The target is a DUF1540 domain-containing protein from Lachnoclostridium.

Target sequence: MTDLRCEVCNCAYNDNHLCERKNISVKGPSAESPDATCCDSFCECGHGAKNAVHGEAALETDIYCNAEDCVHNECEKCTAHSIDVRGIGASQPEGTLCATFNCRHGESSYINSSIS

Starting nanobody, numbered sequentially like the target: EVQLVESGGGLVQAGDSLRLSCTASGRIVSPLLMAWFRQAPGKEREFVSVINWAAGYTDYADSVRGRFSISADSAKNTVYLQMNSLKPEDTAVYYCAVELLLRRGGTNDYYVELHWGQGTQVTVSS

In silico complex, binder last:
């Protein structure tokens, strides 16, 4: 079980930064940076219906993840103590990301932005 | 220290165009999600547009779809909002919001923070 904080406030399952789902799926099979990942369980609040399935929101959530290059991924399950999902203004899963993603490979796409 | 600076706002007439820009500066690894919000007087801040260039994802609020276009220049850490066919209803303070990938100095400790700009006023007269 992993502690999930979700900043995606327009997700139908978001209740005060906690998730009403018992488990979520994070996609990013070729991801080398957080912005190539997403919460595939995202459902936009009010998308055609205001009757999103409501469960009891909990901090601990099962995180399934196919981002194989993430240091926290073991056998398509997240082993991080906690994760942070973000996506301000998302209307689709691709508008979200796992901010806790960290690439095992040293030459990831996020190594090149610095100001000197 | 990270800063977001918006520019490009102003007073224009209905039917005119404006281009807003928002540049992130400081010790930044990469901008991840870049978005525009706006707030009219007496109203709540509302979503306008978002871009995730890596995912090939853009989206727009219905009220601006077809008139506004979001783009980014990742080499300049800058997001743009091209606003065409402006209406008086578009009058608001426009804010950029960016999910930035950052690194603690001298470490491999990466983290993401949401940063907001100070806002730039857009006023559209009829």
């Amino acid at each position: 079980m992993t502690d999930l904080r979700c900043e995606v406030c327009n997700c139908a399952y978001n209740d005060n930064h906690l998730c009403e789902r018992k488990n979520i799926s994070v996609k990013g099979p070729s991801a080398e940076s957080p912005d190539a990942t997403c919460c595939d369980s995202f459902c936009e609040c009010g998308h055609g219906a205001k009757n999103a399935v409501h469960g009891e929101a909990a901090l601990e959530t099962d995180i399934y993840c196919n981002a194989e290059d993430c240091v926290h991924n073991e056998c398509e399950k997240c082993t991080a103590h906690s994760i942070d999902v973000r996506g301000i203004g998302a209307s689709q899963p691709e508008g979200t990301l796992c901010a806790t993603f960290n690439c095992r490979h040293g030459e990831s796409s996020y190594i090149n932005s610095s100001i000197s | 220290e990270v800063q977001l600076v918006e520019s490009g706002g102003g007073l224009v007439q209905a039917g005119d165009s404006l281009r807003l820009s928002c540049t992130a500066s400081g010790r930044i690894v990469s901008p991840l999600l870049m978005a525009w919000f706006r707030q009219a007087p007496g109203k709540e801040r509302e979503f306008v547009s978002v871009i995730n260039w890596a995912a090939g994802y853009t989206d727009y609020a219905d009220s601006v779809r077809g008139r506004f276009s979001i783009s980014a220049d990742s080499a300049k850490n800058t997001v743009y909002l091209q606003m065409n066919s402006l209406k008086p209803e578009d009058t608001a303070v426009y804010y950029c919001a960016v999910e930035l990938l950052l690194r603690r100095g001298g470490t491999n400790d990466y983290y993401v923070e949401l940063h907001w700009g100070q806002g730039t006023q857009v006023t559209v007269s009829s």

All structures and binding effects here are computed predictions, not measurements.

Problem: Will G26L+V112I let the binder engage the target more strongly than the starting design, our first baseline?

Solution: No, far less strongly by prediction, and no reliable pose emerges. Binder Gly26 has no lasting contact, whereas Val112 lies against target Arg86 and Ala99 and hydrogen-bonds to Arg86 through its backbone. Isoleucine may crowd that site, or losing glycine may strain CDR1.

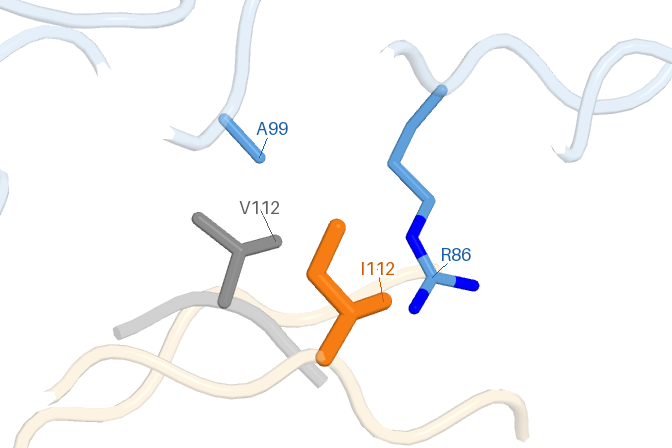
V112I near target Arg86 and Ala99, with the old side chain gray, the new one orange and target residues blue. Dashes in these pictures mark polar contacts in a single prediction; the text follows the consensus of the predictions, so the two can differ.

Problem: Is the interaction likely to be reinforced by D59E+E99Y?

Solution: Yes, it is predicted to be reinforced, and this becomes the baseline. The longer binder Glu59 keeps the hydrogen bond to target Ser91 and adds packing. Binder Tyr99 trades a salt bridge with target Arg86 for a hydrogen bond to Glu7, while covering Arg86 and Ile88. Broader packing may explain the gain, but neither mutation is isolated.

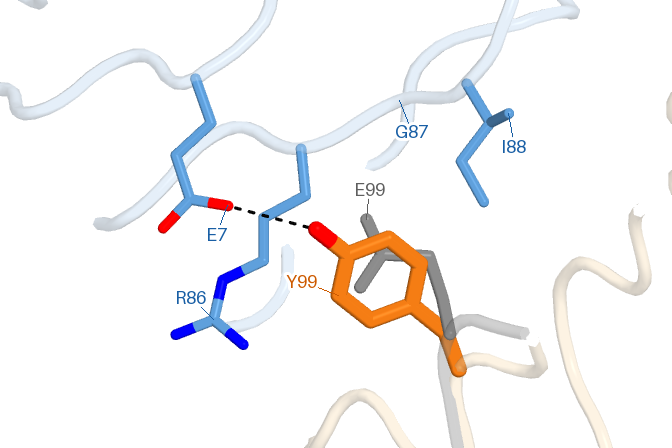
E99Y with target Glu7, Arg86 and Ile88.

Problem: Would swapping the baseline for L33S+L101N improve our hit?

Solution: No, a large predicted setback. Binder Leu33 rests on target Gly87 and Leu97, and Leu101 on target Pro34 and Tyr110. Their polar replacements only graze Leu97 and Pro34, and the pose moves, suggesting that these patches need nonpolar partners.

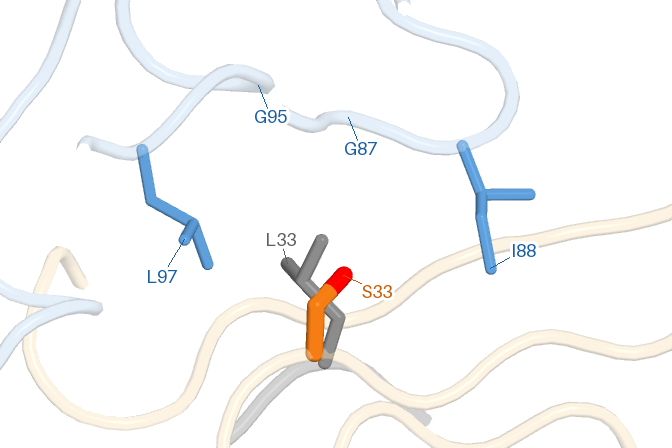
L33S with target Gly87 and Leu97.

Problem: Rank V29A+Y57L against the baseline: which binds more strongly?

Solution: The baseline, by a wide computed margin. Binder Val29 only brushes target Ile111, but Tyr57 hydrogen-bonds to target Gly89 and Ser91 and lies across Gln92, Glu94 and Gly95. Leucine has neither ring nor hydroxyl, which may be why the variant cannot be placed confidently.

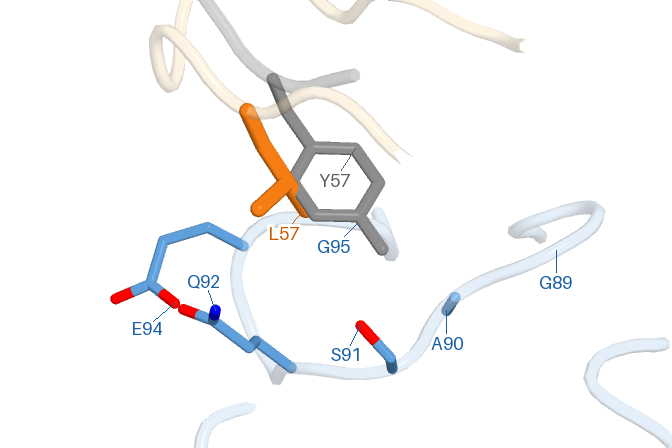
Y57L with target Gly89, Ser91 and Gln92.

Problem: Does N52K+A55H+Y57S weaken binding?

Solution: Yes, predicted binding falls sharply. In a shifted pose, binder Lys52 adds hydrogen bonds to the target backbone at Thr37 and Thr96, and His55 meets target Ala36 instead of Glu94. Binder Ser57 holds no steady contact, a loss that probably outweighs those additions.

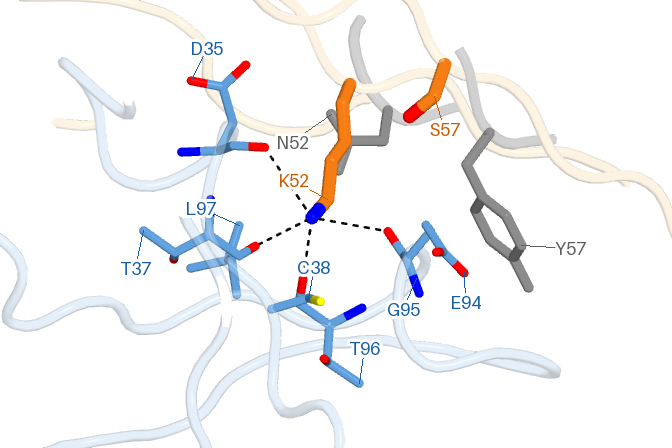
N52K+Y57S with target Asp35, Thr37, Glu94 and Thr96.

Problem: Suppose someone swaps in L32R+Y110S. Is that an upgrade for binding?

Solution: No, a steep predicted downgrade, without a dependable pose. Binder Leu32 sits against target Pro34 and Asp35, and binder Tyr110 against the target's own Tyr110. A long charged arginine and a small serine may be poor substitutes for that packing.

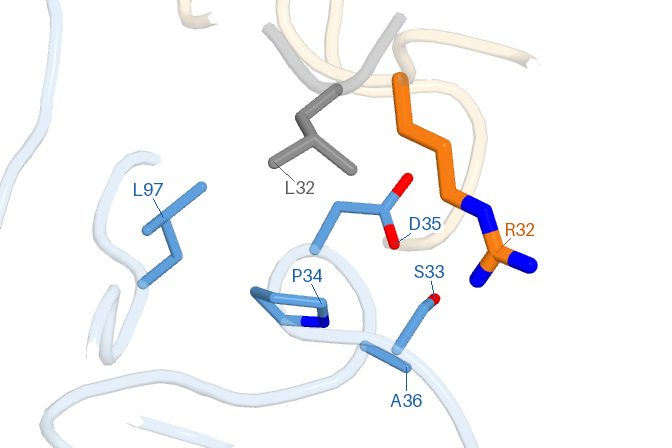
L32R, overlaid on the earlier pose, with target Pro34 and Asp35.

Problem: Will Y99D+R103G let the binder engage the target more strongly?

Solution: No, much less strongly in the model. Binder Asp99 restores a salt bridge to target Arg86 but loses Glu7 and Ile88. Since binder Arg103 only skims target Glu107, losing tyrosine is the likelier cause, though glycine could also loosen CDR3.

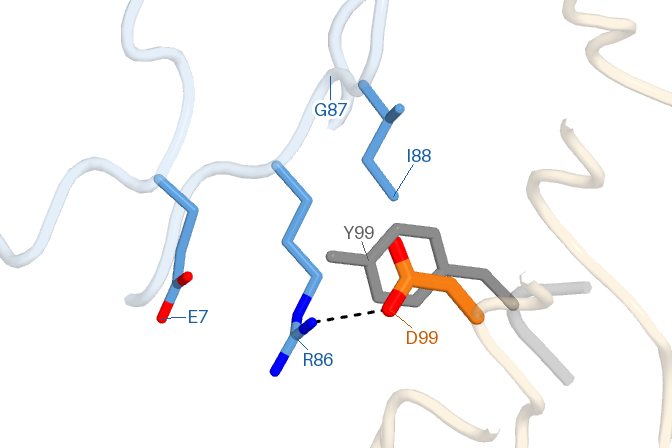
Y99D with target Glu7, Arg86 and Ile88.

Problem: Is the interaction likely to be reinforced by Y57F+R103E+V112S?

Solution: No, it is predicted to be badly undermined, leaving the pose uncertain. Binder Phe57 lacks the hydroxyl for bonding to target Gly89 and Ser91, Glu103 could repel target Glu107, and Ser112 offers less surface to target Pro34 and Ala99. Any of these could contribute.

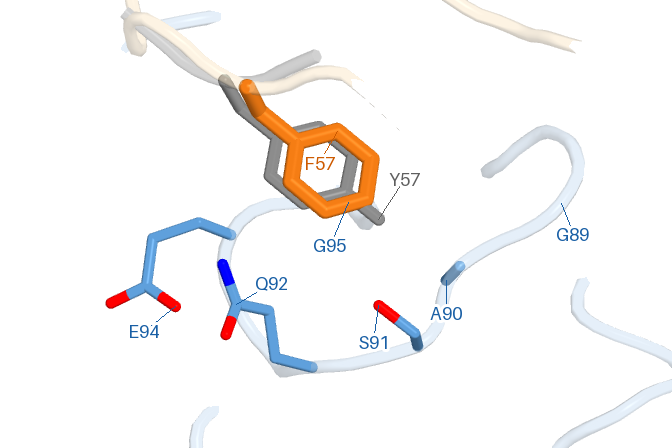
Y57F with target Gly89 and Ser91.

Problem: Would swapping the baseline for S30R+A55L improve our hit?

Solution: Yes, a predicted improvement, and both mutations carry forward. Binder Ser30 has no regular partner, whereas Arg30 forms a salt bridge with target Asp35. Binder Leu55 keeps alanine's contact with target Glu94 and also reaches Ala36. Complementary charge and added packing may both help.

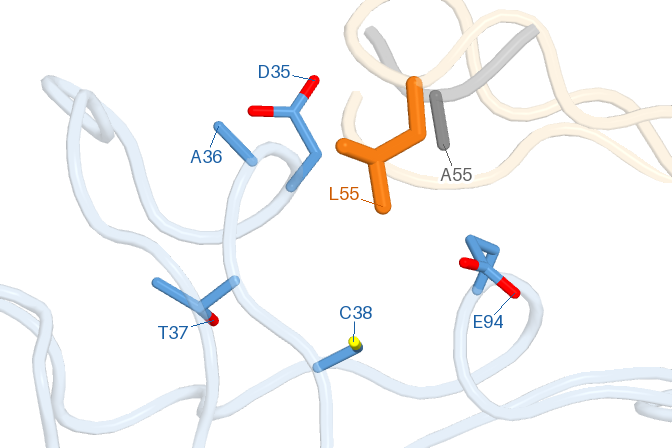
A55L with target Ala36 and Glu94.

Problem: Rank R30Y+L32E+A54K against the baseline: which binds more strongly?

Solution: The baseline is predicted to be far stronger. Binder Tyr30 gives up the salt bridge to target Asp35, and Glu32 puts a negative charge beside that same aspartate, despite hydrogen-bonding to target Ser33. Binder Lys54 meets target Ala36 rather than Asp35, and the pose shifts. Charge mismatch is a plausible cause.

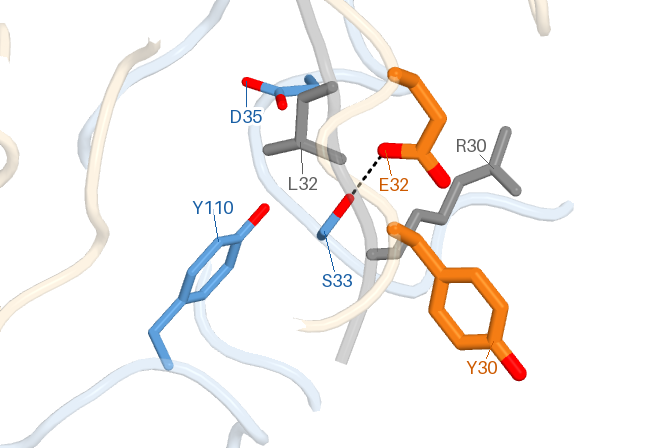
R30Y+L32E with target Ser33, Asp35 and Tyr110, the old binder overlaid on the new pose.

Problem: Does V50L+L55I weaken binding?

Solution: Yes, it is predicted to. Binder position 50 switches from target Ile88 to Gly95, while Ile55 keeps target Glu94 but loses Ala36. Both stay hydrophobic, so side-chain shape seems to matter, and new hydrogen bonds elsewhere apparently do not compensate.

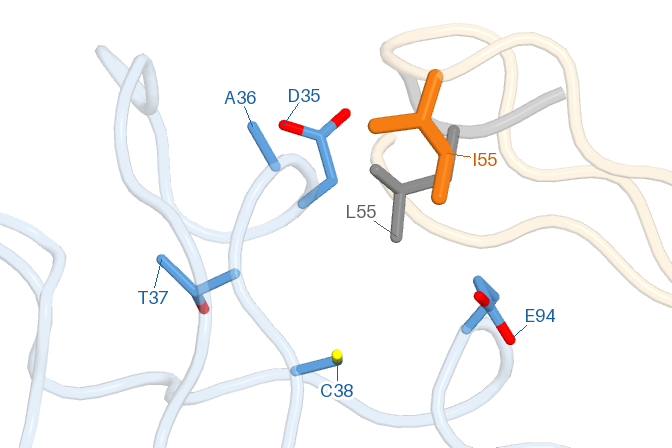
L55I with target Ala36 and Glu94.

Problem: Suppose someone swaps in E59Q+V112Y. Is that an upgrade for binding?

Solution: No, a major computed downgrade, with no trustworthy placement. Binder Gln59 could in principle still hydrogen-bond to target Ser91. Suspicion falls more on binder Tyr112, which may be too bulky to fit against target Ala99 while preserving the backbone bond to Arg86.

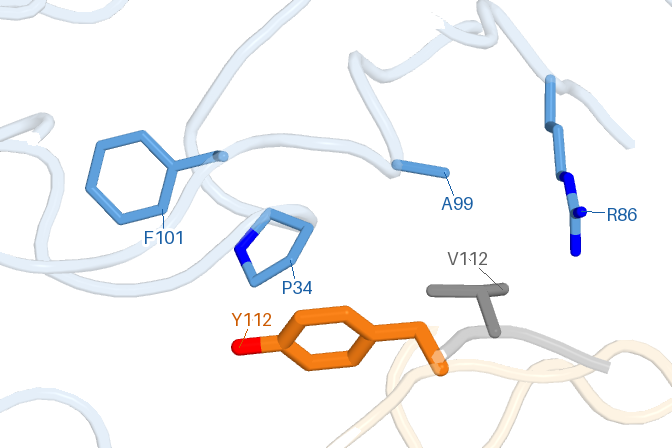
V112Y with target Pro34, Arg86 and Ala99.

Problem: Will V50L+L55R+L101I let the binder engage the target more strongly?

Solution: No, far weaker engagement is expected. Binder Arg55 gains hydrogen bonds to the target backbone at Asp35 and Ala36. However, binder Leu50 scarcely reaches target Ile88, Ile101 trades target Pro34 for Tyr110, and the unchanged Leu33 loses target Gly87, Ile88 and Leu97. The lost hydrophobic packing probably dominates.

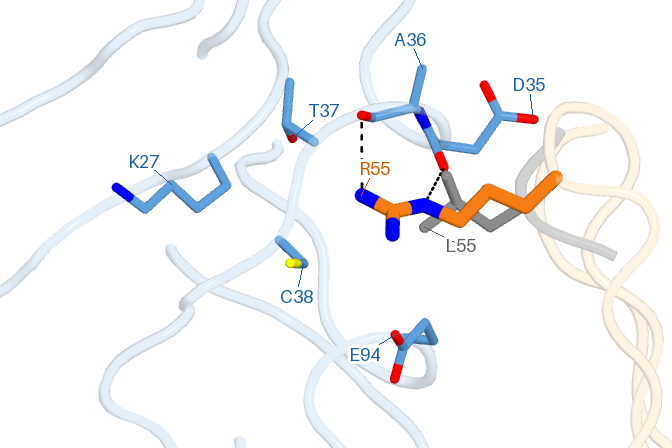
L55R with target Asp35, Ala36, Cys38 and Glu94.

Problem: Is the interaction likely to be reinforced by L33P+M34K+W53L?

Solution: Yes, reinforcement is predicted, and all three join the baseline. Binder Pro33 keeps only target Leu97, and binder positions 34 and 53 have no steady contact before or after. Binder Leu114 gains target Ile88, but Leu32 loses target Pro34 and Tyr99 loses target Glu7. The contacts do not explain this round's gain.

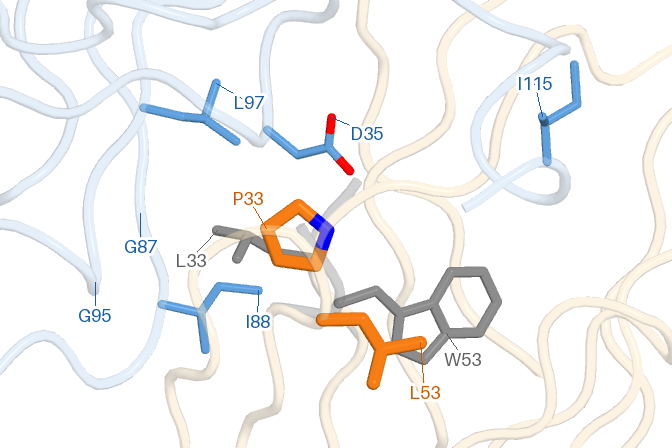
L33P+W53L with target Gly87, Ile88 and Leu97.

Problem: Would swapping the baseline for V50I+Y57F+L114F improve our hit?

Solution: No, a severe modelled setback. Binder Phe57 still lies against target Gln92 and Glu94 but loses Gly95 and the hydrogen bonds to Gly89 and Ser91. Binder Phe114 retains target Ile88, which Ile50 hardly reaches. This suggests that the hydroxyl matters, although the round does not isolate it.

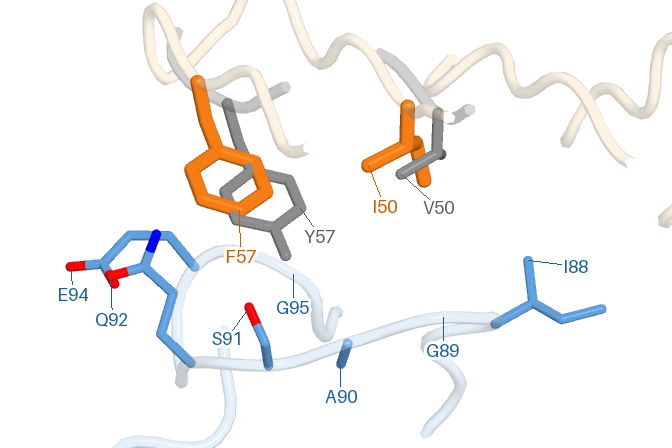
V50I+Y57F with target Ile88, Gly89 and Ser91.

Problem: Rank Y57N+Y110D against the baseline: which binds more strongly?

Solution: The baseline, by far, in a prediction that finds no convincing pose for the variant. Binder Asn57 is probably too short to reproduce tyrosine's bonds. Binder Tyr110 touches target Tyr110 and hydrogen-bonds to target Glu107, which aspartate could repel.

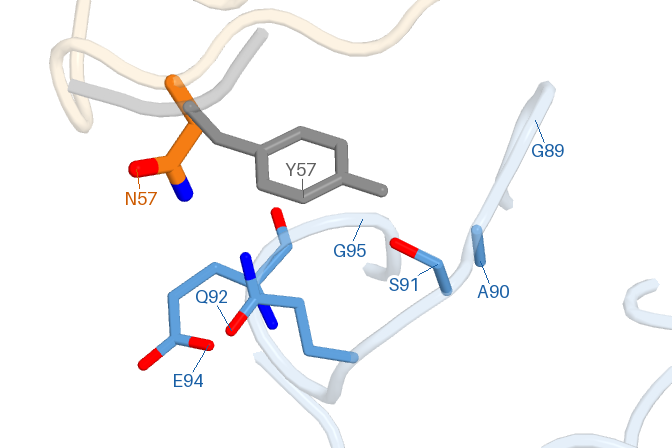
Y57N, overlaid on the earlier pose, with target Gly89 and Ser91.

Problem: Does Y57I+Y99D+R103G weaken binding?

Solution: Yes, greatly in the model, and the pose is unresolved. The binder gives up Tyr57's hydrogen bonds, Tyr99's ring over target Arg86, Gly87 and Ile88, and the salt bridge that Arg103 now makes with target Glu107. Their separate costs are unknown.

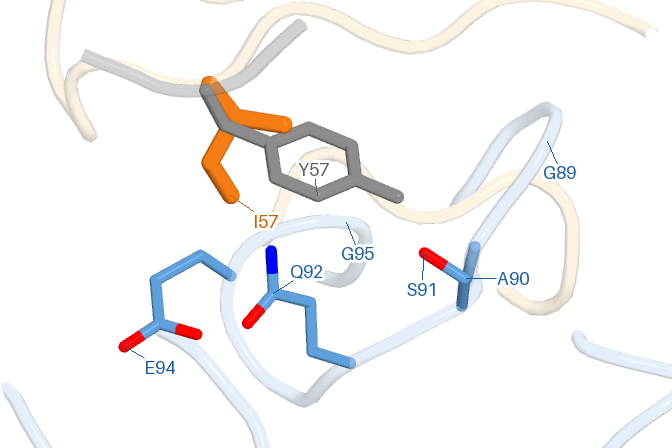
Y57I, overlaid on the earlier pose, with target Gly89 and Ser91.

The best design carries S30R+L33P+M34K+W53L+A55L+D59E+E99Y and is predicted to bind far better than the start, with a confidently modelled interface.

Final sequence: EVQLVESGGGLVQAGDSLRLSCTASGRIVRPLPKAWFRQAPGKEREFVSVINLALGYTEYADSVRGRFSISADSAKNTVYLQMNSLKPEDTAVYYCAVYLLLRRGGTNDYYVELHWGQGTQVTVSS

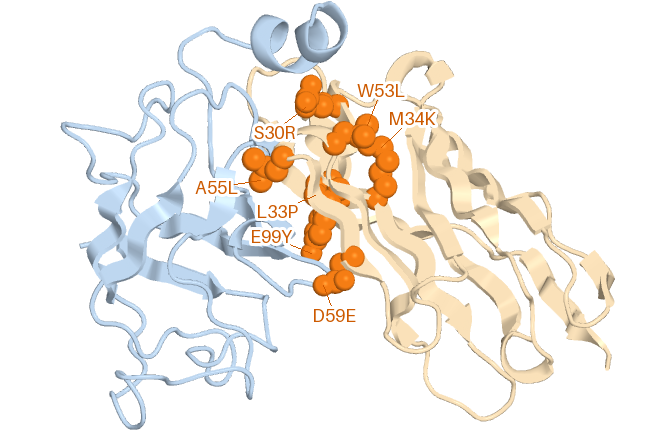
The final complex, with the target pale blue, the binder pale orange and mutated side chains as orange spheres.

The predictions favor a tyrosine at binder position 57, its hydroxyl bonding to target Gly89 and Ser91 and its ring covering the neighboring residues. Every variant replacing it fares far worse, although each carries other mutations too. They also favor nonpolar cover for target Ile88, from binder Phe37, Phe47, Val50, Tyr99 and Leu114, and a nonpolar partner for target Leu97, such as proline or leucine at 33.

Around that core, the favored binder has arginine at 30 for target Asp35, leucine at 55 for target Ala36, glutamate at 59 for target Ser91 and leucine at 101 for target Pro34. Binder Arg103 and Tyr110 engage target Glu107, and a compact Val112 sits beside target Arg86 and Ala99.

With the caution that no mutation is tested alone, the predictions argue against acidic side chains near target Asp35 or Glu107, extra bulk at binder positions 50 and 112, and new hydrogen bonds that cost hydrophobic packing.